The site on the transcriptional regulator SlyA posed a problem of mixed chemistry. Its largely helical surface set hydrophobic side chains among acidic and basic ones, so a partner had to cover nonpolar patches without stranding the charges beside them. The starting design was a 94-residue minibinder that presented two helices to this surface. Every structure and outcome here came from computation, not from an assay.

Target sequence: MLLIRKMWLDMKGVIRTARKKINTELEPFDLTGIEGDLLFLLITGSNNLRQEQLAEQLDIGKAVVSRAVDSLESKGYVIRTRHTIDKRAYVISLTDKALKISHCITDIYDNLYNIARTGIADKDFIFVESLLSRISKNLQHNGDNSD

Starting binder sequence: SEEIEEDIEFLRKVIQAYKRKIRRKKREIKWLRRRIREVKREGGESEEGREELERLREELRRVKEKLREMKIYLRISKRELREALKKREEEEEQ

Here is the predicted structure of the unmutated complex.
Amino acid sequence: MLLIRKMWLDMKGVIRTARKKINTELEPFDLTGIEGDLLFLLITGSNNLRQEQLAEQLDIGKAVVSRAVDSLESKGYVIRTRHTIDKRAYVISLTDKALKISHCITDIYDNLYNIARTGIADKDFIFVESLLSRISKNLQHNGDNSD
Amino acid sequence: SEEIEEDIEFLRKVIQAYKRKIRRKKREIKWLRRRIREVKREGGESEEGREELERLREELRRVKEKLREMKIYLRISKRELREALKKREEEEEQ
């Protein structure tokens, strides 16, 4: 029980520290953490993602994504267009303003990943990732094995 | 116009951000080169040493590529700033 509690506290600390570092680097561009995450996904993934896909990939609420997209649009970083096939959906695309900072944005996240793995052998990092994946899978199946 | 002034302000921020990141990448390259020399001296011929050298050399290659990309975008941003400043001057003359 103490080991599992310590593990949860350490994971929360890692996430909080990572968030703080990212947010500090986003400030010059007038971007929140969620806005930076959205831009990162659009820059590194498909530039024609729907808002639902963004919510799923970030594991956050649809209302939170909608407000962040509204904010990015008002700041000139994204535009919203209707999906050509599913006309109820909006497709989110980067503007030229966002493209100008694209390498700055991706560097924020790449730099965080490099800092986080400092002094950790690739095999150990891969092992930790595999353990986290297994733990996540166990929690998803908890309903099947619950008492 | 206000749009031109906003563009100029944004481009100045973009240029400063790229300059800071380029300086950081240059420091990372120096650190990686020094680390490679250290590993060679400490036992670069062992299996563990060879694996560490391979990892460090790949990281050095990757950081150099990122530096090249950032330098390109810095040049583009500086060109765009000069164009925005010229456009502002032309508006003031009219």
């Amino acid at each position: 029980m103490l080991l599992i509690r310590k593990m949860w506290l350490d994971m929360k600390g890692v996430i909080r520290t990572a968030r703080k570092k990212i947010n500090t680097e986003l400030e010059p561009f007038d971007l929140t953490g969620i806005e930076g995450d959205l831009l990162f996904l659009l820059i590194t993934g498909s530039n024609n993602l729907r808002q639902e896909q963004l919510a799923e990939q970030l594991d956050i609420g649809k209302a939170v994504v909608s407000r962040a997209v509204d904010s990015l649009e008002s700041k000139g970083y994204v535009i919203r267009t209707r999906h050509t096939i599913d006309k109820r959906a909006y497709v989110i695309s980067l503007t030229d303003k966002a493209l100008k900072i694209s390498h700055c944005i991706t560097d924020i996240y790449d730099n965080l990943y490099n800092i986080a793995r400092t002094g950790i052998a690739d095999k150990d990092f891969i092992f930790v990732e595999s353990l986290l994946s297994r733990i996540s899978k166990n929690l998803q199946h908890n309903g099947d094995n619950s008492d | 116009s206000e749009e031109i002034e906003e563009d100029i302000e944004f481009l100045r921020k973009v240029i400063q951000a790229y300059k800071r990141k380029i300086r950081r990448k240059k420091r990372e390259i120096k650190w990686l080169r020094r680390r490679i020399r250290e590993v060679k001296r400490e036992g670069g011929e062992s299996e563990e040493g060879r694996e560490e050298l391979e990892r460090l050399r790949e990281e050095l290659r990757r950081v150099k590529e990122k530096l090249r990309e950032m330098k390109i975008y810095l040049r583009i941003s500086k060109r765009e700033l000069r164009e925005a400043l010229k456009k502002r001057e032309e508006e003031e003359e009219q």

Each step mutated the working design, the best binder up to that point, and was compared with it. All mutations and headings refer to binder positions.

## Step 1: positions 10, 11 and 20

In p.Phe10Tyr + p.Leu11Gln + p.Arg20Phe, the original Phe10 lay against target Tyr77, Lys97, Lys100 and Ile101. Leu11 also met Lys100, and Arg20 grazed target Pro28. Predicted binding was reduced. Tyr10 hydrogen-bonded to the target's Lys97 backbone but packed only against that residue, Gln11 hardly reached Lys100, and Phe20 found no stable partner. One polar bond probably could not repay the lost nonpolar contact.

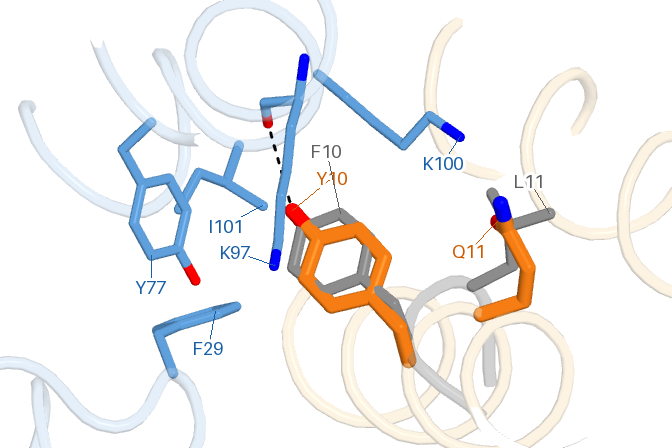
The mutations p.Phe10Tyr + p.Leu11Gln near target Tyr77, Lys97, Lys100 and Ile101, with old side chains gray, new ones orange and target residues blue. Here and below, any dashes link polar atoms that lie close in one sampled model; only those that persist from model to model count as bonds in the text.

## Step 2: positions 10 and 73

The pair p.Phe10Asn + p.Tyr73Met replaced the same phenylalanine and a tyrosine resting on target His103. The variant was far less likely to bind, by the model. No reliable pose emerged, although small, polar asparagine seemed a poor substitute for a ring against target Ile101.

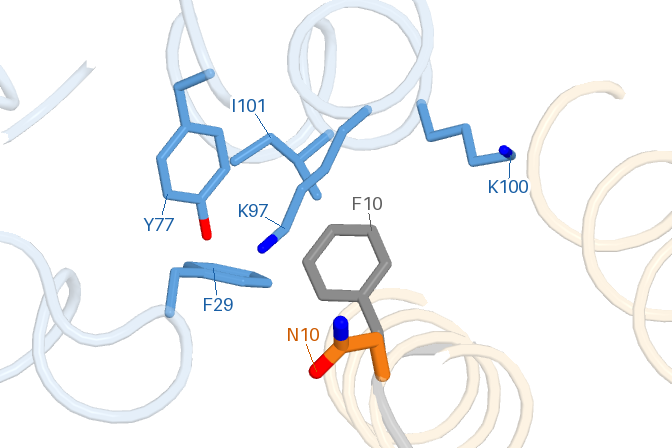
The mutation p.Phe10Asn, laid onto the earlier design's pose, near target Tyr77, Lys97, Lys100 and Ile101.

## Step 3: positions 17, 28 and 73

Before p.Ala17Asn + p.Glu28Phe + p.Tyr73Gly, Ala17 touched target Phe29, Glu28 brushed target Asn111, and Tyr73 met target His103. This combination came out far behind in the prediction. The model could not place it confidently, leaving no contacts to interpret. Glycine may have destabilized the binder's second helix.

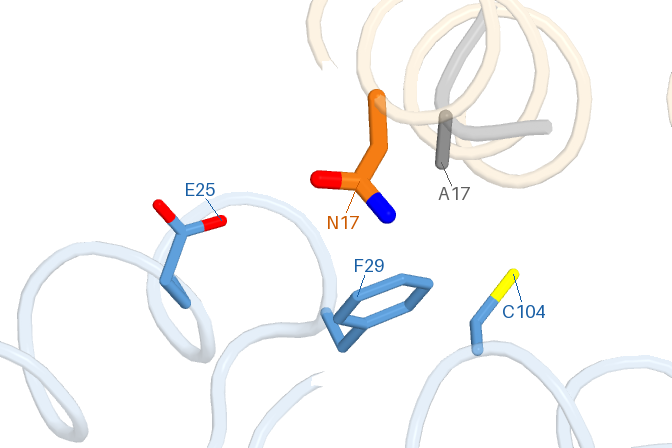
The mutation p.Ala17Asn with target Glu25, Phe29 and Cys104.

## Step 4: positions 20, 21 and 25

Next came p.Arg20Leu + p.Lys21Glu + p.Lys25Arg. Arg20 lay at the edge of target Pro28. Lys21 formed salt bridges with target Glu25 and Asp107 and packed against Cys104, while Lys25 also paired with Asp107. Predicted binding fell sharply. The pose was uncertain, but a glutamate between two target carboxylates would plausibly be repelled.

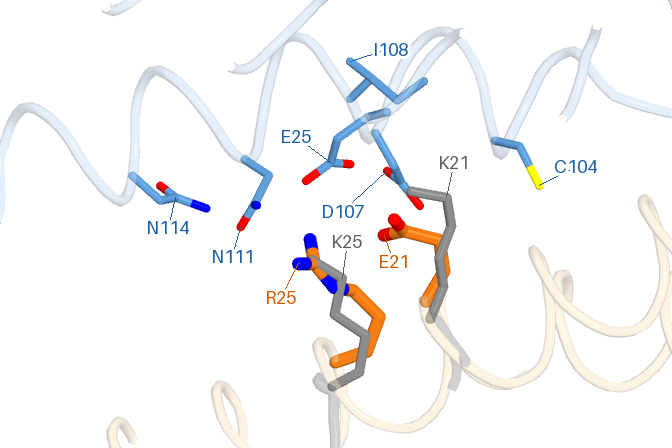
The mutations p.Lys21Glu + p.Lys25Arg near target Glu25, Cys104, Asp107 and Asn111.

## Step 5: positions 21, 31 and 80

The set p.Lys21Phe + p.Trp31Tyr + p.Glu80Asp changed that doubly bridged lysine, a tryptophan with no lasting target contact, and a glutamate paired with target Lys100. The variant was predicted to bind more tightly and became the working design. Phe21 packed against target Cys104, Asp107 and Ile108, Tyr31 stayed free, and Asp80 kept the salt bridge. Binder Arg24 also gained contact with target Asn111. Covering nonpolar surface may have outweighed the lysine's charge pairs, though the ring was not tested alone.

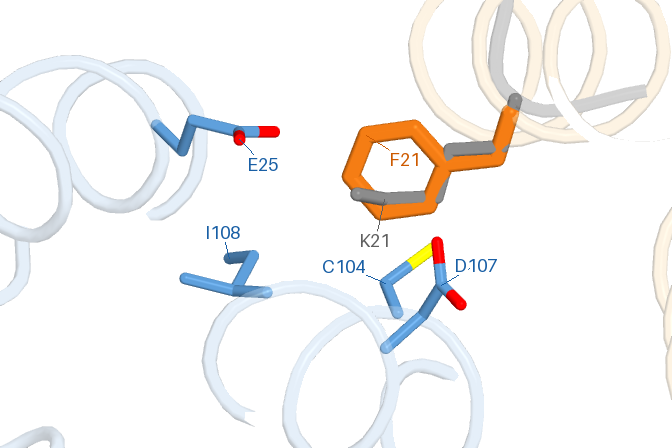
The mutation p.Lys21Phe with target Glu25, Cys104, Asp107 and Ile108.

## Step 6: positions 21, 66 and 73

With p.Phe21Tyr + p.Lys66Arg + p.Tyr73Phe, the changes fell on the new ring, a lysine paired with target Asp110, and a tyrosine now touching target Lys100 and His103. By the model, binding became much less likely. Tyr21 hydrogen-bonded to target Glu25 and kept Cys104 but left Asp107 and Ile108. Arg66 retained its bridge and added a hydrogen bond to target Thr106, while Phe73 kept its contacts. The hydroxyl may have drawn ring 21 off its patch.

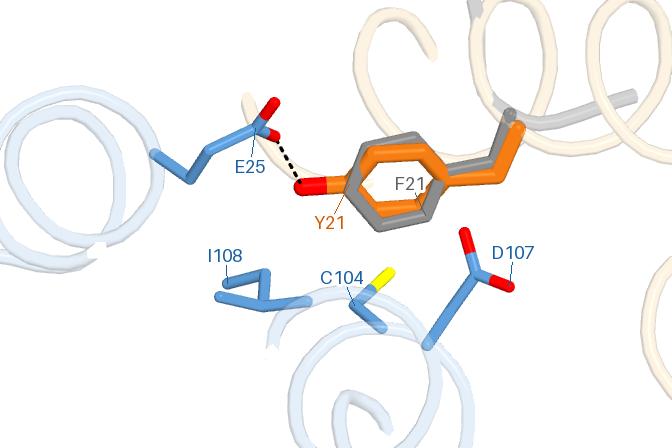
The mutation p.Phe21Tyr with target Glu25, Cys104, Asp107 and Ile108.

## Step 7: positions 10, 21 and 69

In p.Phe10Val + p.Phe21Met + p.Glu69Lys, Phe10 had covered target Tyr77, Lys97 and Ile101, Phe21 the patch around target Cys104, and Glu69 had hydrogen-bonded to target His103. Weaker binding was predicted. The pose shifted, with Val10 keeping only Lys97, Met21 only Asp107, and Lys69 no consistent partner. Removing both rings probably loosened the fit, despite new contacts from binder Asp7 and Lys13.

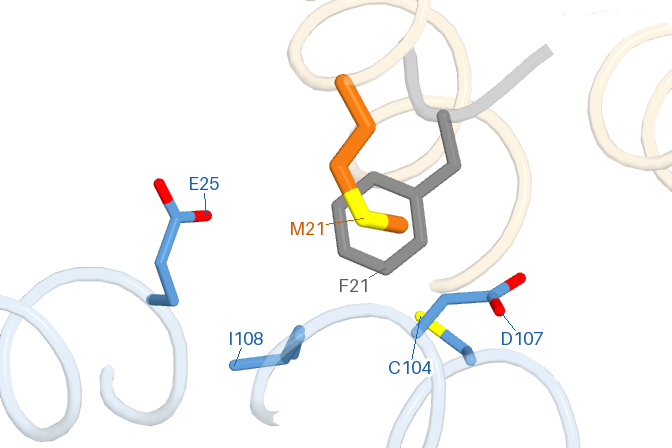
The mutation p.Phe21Met with target Glu25, Cys104, Asp107 and Ile108.

## Step 8: positions 17, 25 and 59

The mutations p.Ala17Thr + p.Lys25Tyr + p.Glu59Ile altered an alanine on target Phe29, a lysine bridged to target Asp107, and a glutamate skimming target Asn114. The design came out behind in the prediction. Thr17 added contact with target Cys104, Tyr25 hydrogen-bonded to Asp107, and Ile59 made no steady contact. Binder Val14 and Phe21 lost target Ile101 and Ile108, respectively, suggesting that branched threonine disturbed nearby packing.

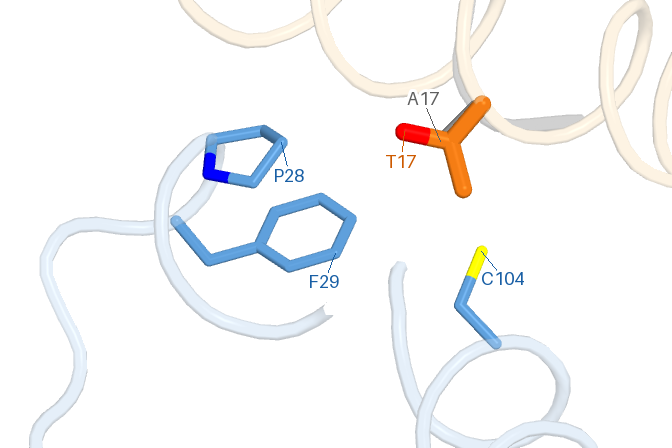
The mutation p.Ala17Thr with target Pro28, Phe29 and Cys104.

## Step 9: positions 10, 13 and 66

Before p.Phe10His + p.Lys13Gln + p.Lys66Arg, Phe10 sat by target Tyr77, Lys97 and Ile101, Lys13 leaned on target Pro28, and Lys66 paired with target Asp110. Predicted binding was greatly reduced. Without a trustworthy pose the cause stayed open, with histidine's more polar ring one candidate.

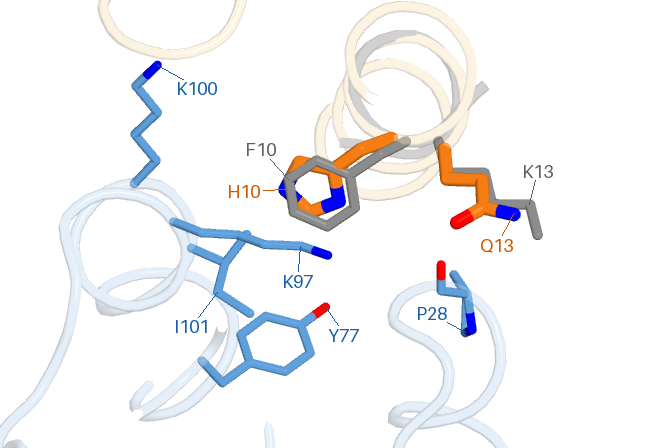
The mutations p.Phe10His + p.Lys13Gln near target Pro28, Tyr77, Lys97 and Ile101.

## Step 10: positions 13, 17 and 24

For p.Lys13Met + p.Ala17Val + p.Arg24Ile, the old residues touched target Pro28, Phe29 and Asn111, respectively, and Arg24 also bridged target Glu25 and Asp107. The variant was predicted to bind much more weakly. Met13 added Phe29 and Val17 added target Cys104, but Ile24 held nothing. Losing the arginine's salt bridges was probably costly. As with threonine, branching at 17 coincided with binder Val14 leaving target Ile101.

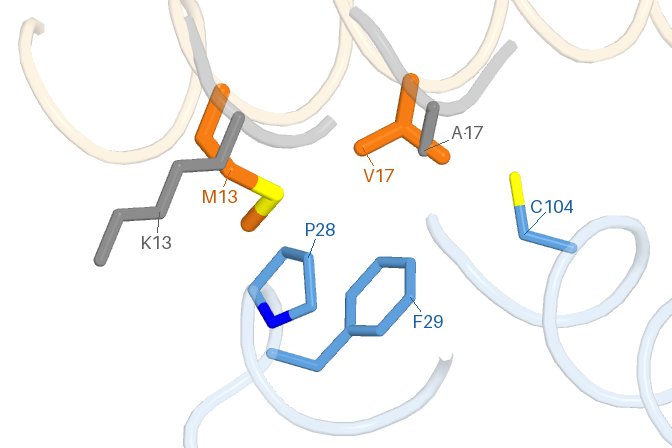
The mutations p.Ala17Val + p.Lys13Met with target Pro28, Phe29 and Cys104.

## Step 11: positions 14, 21 and 66

The trio p.Val14Ala + p.Phe21Met + p.Lys66Tyr replaced side chains meeting target Ile101, the Cys104 patch and Asp110, respectively. It finished far behind in the prediction. Ala14 only grazed its neighbors, Met21 missed target Ile108, and Tyr66 scarcely reached Asp110. Thinner packing and a missing charge pair probably both contributed.

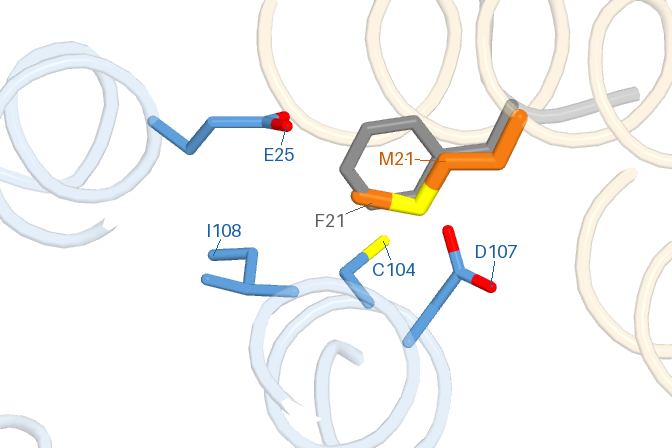
The mutation p.Phe21Met near target Glu25, Cys104, Asp107 and Ile108.

## Step 12: positions 17, 66 and 69

In p.Ala17Gly + p.Lys66Arg + p.Glu69Met, Ala17 had rested on target Phe29, Lys66 had bridged target Asp110, and Glu69 had hydrogen-bonded to target His103. The model made this design far less likely to bind. Gly17 almost lost Phe29, Arg66 kept the bridge, and Met69 touched His103 without the hydrogen bond. These modest changes did not fully explain the drop, though glycine may also have weakened the helix.

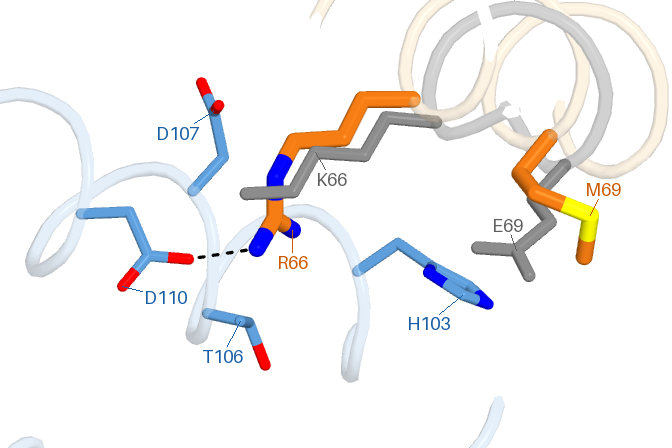
The mutations p.Lys66Arg + p.Glu69Met with target His103, Thr106, Asp107 and Asp110.

## Step 13: positions 10, 21 and 70

The set p.Phe10Arg + p.Phe21Leu + p.Met70Phe exchanged the rings by target Ile101 and Ile108, plus a methionine lying on target Asp107. Much weaker binding was predicted. No dependable pose was found, but arginine would plausibly be unwelcome near target Lys97 and Lys100.

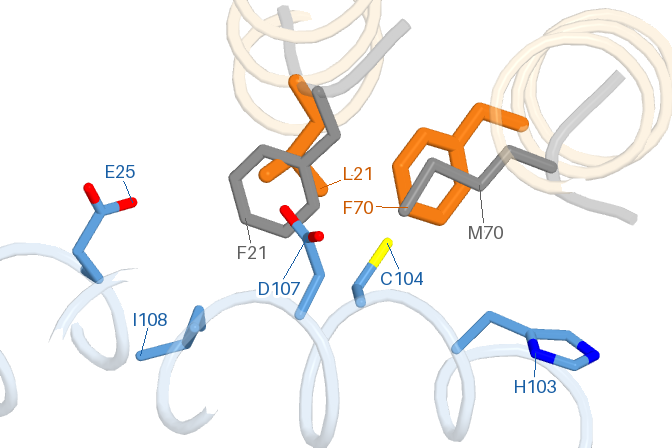
The mutations p.Phe21Leu + p.Met70Phe near target His103, Cys104, Asp107 and Ile108.

## Step 14: positions 20 and 28

Before p.Arg20Lys + p.Glu28Trp, Arg20 paired with target Glu25 in the working design, and Glu28 made only glancing contact with target Asn111. Predicted binding was improved, and both mutations were carried forward. Lys20 preserved the bridge, and Trp28 lay against target Asn114. Binder Arg55 and Glu59 gained salt bridges to target Asp122 and Arg117, respectively, although Glu69 lost its hydrogen bond. The broad indole may have helped extend the interface.

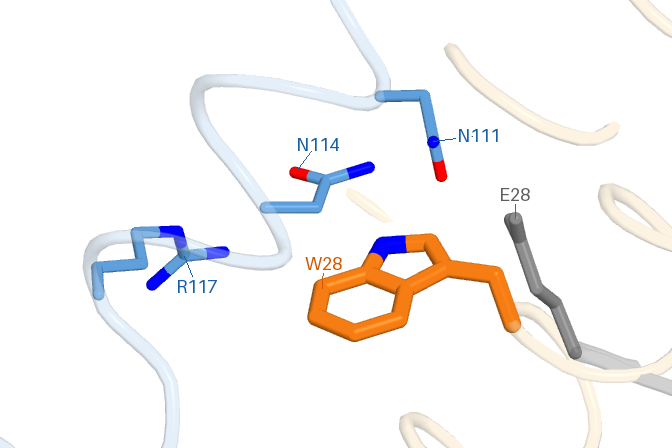
The mutation p.Glu28Trp with target Asn111, Asn114 and Arg117.

## Step 15: positions 10 and 28

The pair p.Phe10His + p.Trp28Arg changed the ring on target Tyr77, Lys97 and Ile101 and the one on target Asn114. It fell far behind in the prediction. His10 retained only Lys97, while Arg28 still reached Asn114. Binder Phe21 moved from target Glu25 and Asp107 toward Phe29, and the bridge to target Asp122 disappeared. More polar residues at both spots seemed to unsettle the packing between them.

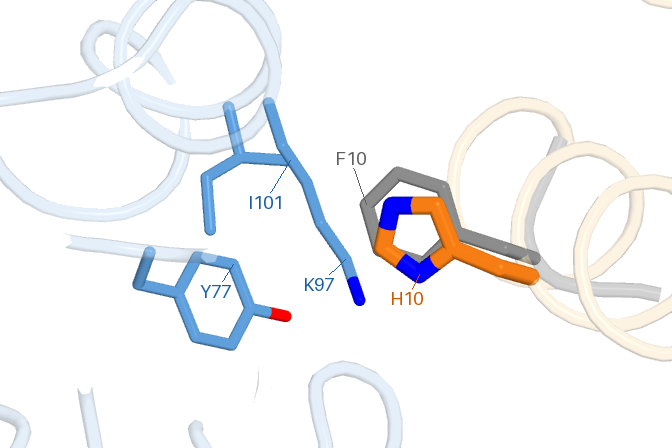
The mutation p.Phe10His with target Tyr77, Lys97 and Ile101.

## Step 16: positions 17, 55 and 73

In p.Ala17Gln + p.Arg55Ser + p.Tyr73Ala, Ala17 had touched target Phe29, Arg55 had bridged target Asp122, and Tyr73 had lain on target His103. The variant came out ahead in the prediction and became the working design. Gln17 spanned target Pro28 and Phe29, Ser55 hydrogen-bonded to Asp122, and Ala73 nearly lost His103. Glutamine's longer chain, unbranched near the backbone, may have provided reach without crowding, but its effect was not isolated.

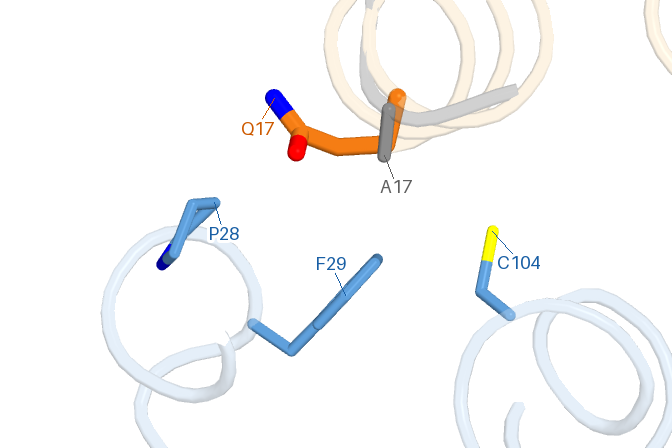
The mutation p.Ala17Gln with target Pro28, Phe29 and Cys104.

## What the target wanted

The best design combined the mutations of steps 5, 14 and 16. It had a confidently modelled interface and was predicted to bind far more tightly than the starting design.

Final binder sequence: SEEIEEDIEFLRKVIQQYKKFIRRKKRWIKYLRRRIREVKREGGESEEGREELESLREELRRVKEKLREMKIALRISKRDLREALKKREEEEEQ

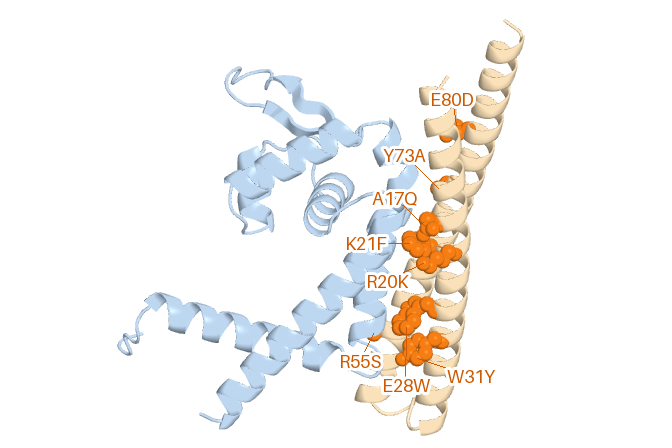
The whole final complex, with the target pale blue, the binder pale orange and side chains that differ from the start as orange spheres.

Because mutations always came in groups, preferences at single positions remained inferences. The predictions favored phenylalanine at binder position 10, against target Tyr77, Lys97 and Ile101, and at 21, against target Cys104, Asp107 and Ile108. Between them, Val14 covered target Ile101, Gln17 lay over target Pro28 and Phe29, and Tyr18 hydrogen-bonded to the target backbone. Farther along, Trp28 and Tyr31 met target Asn114 and Thr118.

Around this packing, the predictions favored complementary charges: binder Arg24 and Lys25 at the acidic patch around target Asp107, Lys66 at target Asp110, and acidic residues at 48 and 80 facing target Lys123 and Lys100. Small side chains were tolerated at binder positions 55 and 73.

The predictions argued against replacing either phenylalanine, even with tyrosine, and against an acid at 21, glycine in the helices, and threonine, valine or asparagine at 17. Every variant that changed Arg24, Lys25 or Lys66 also came out behind.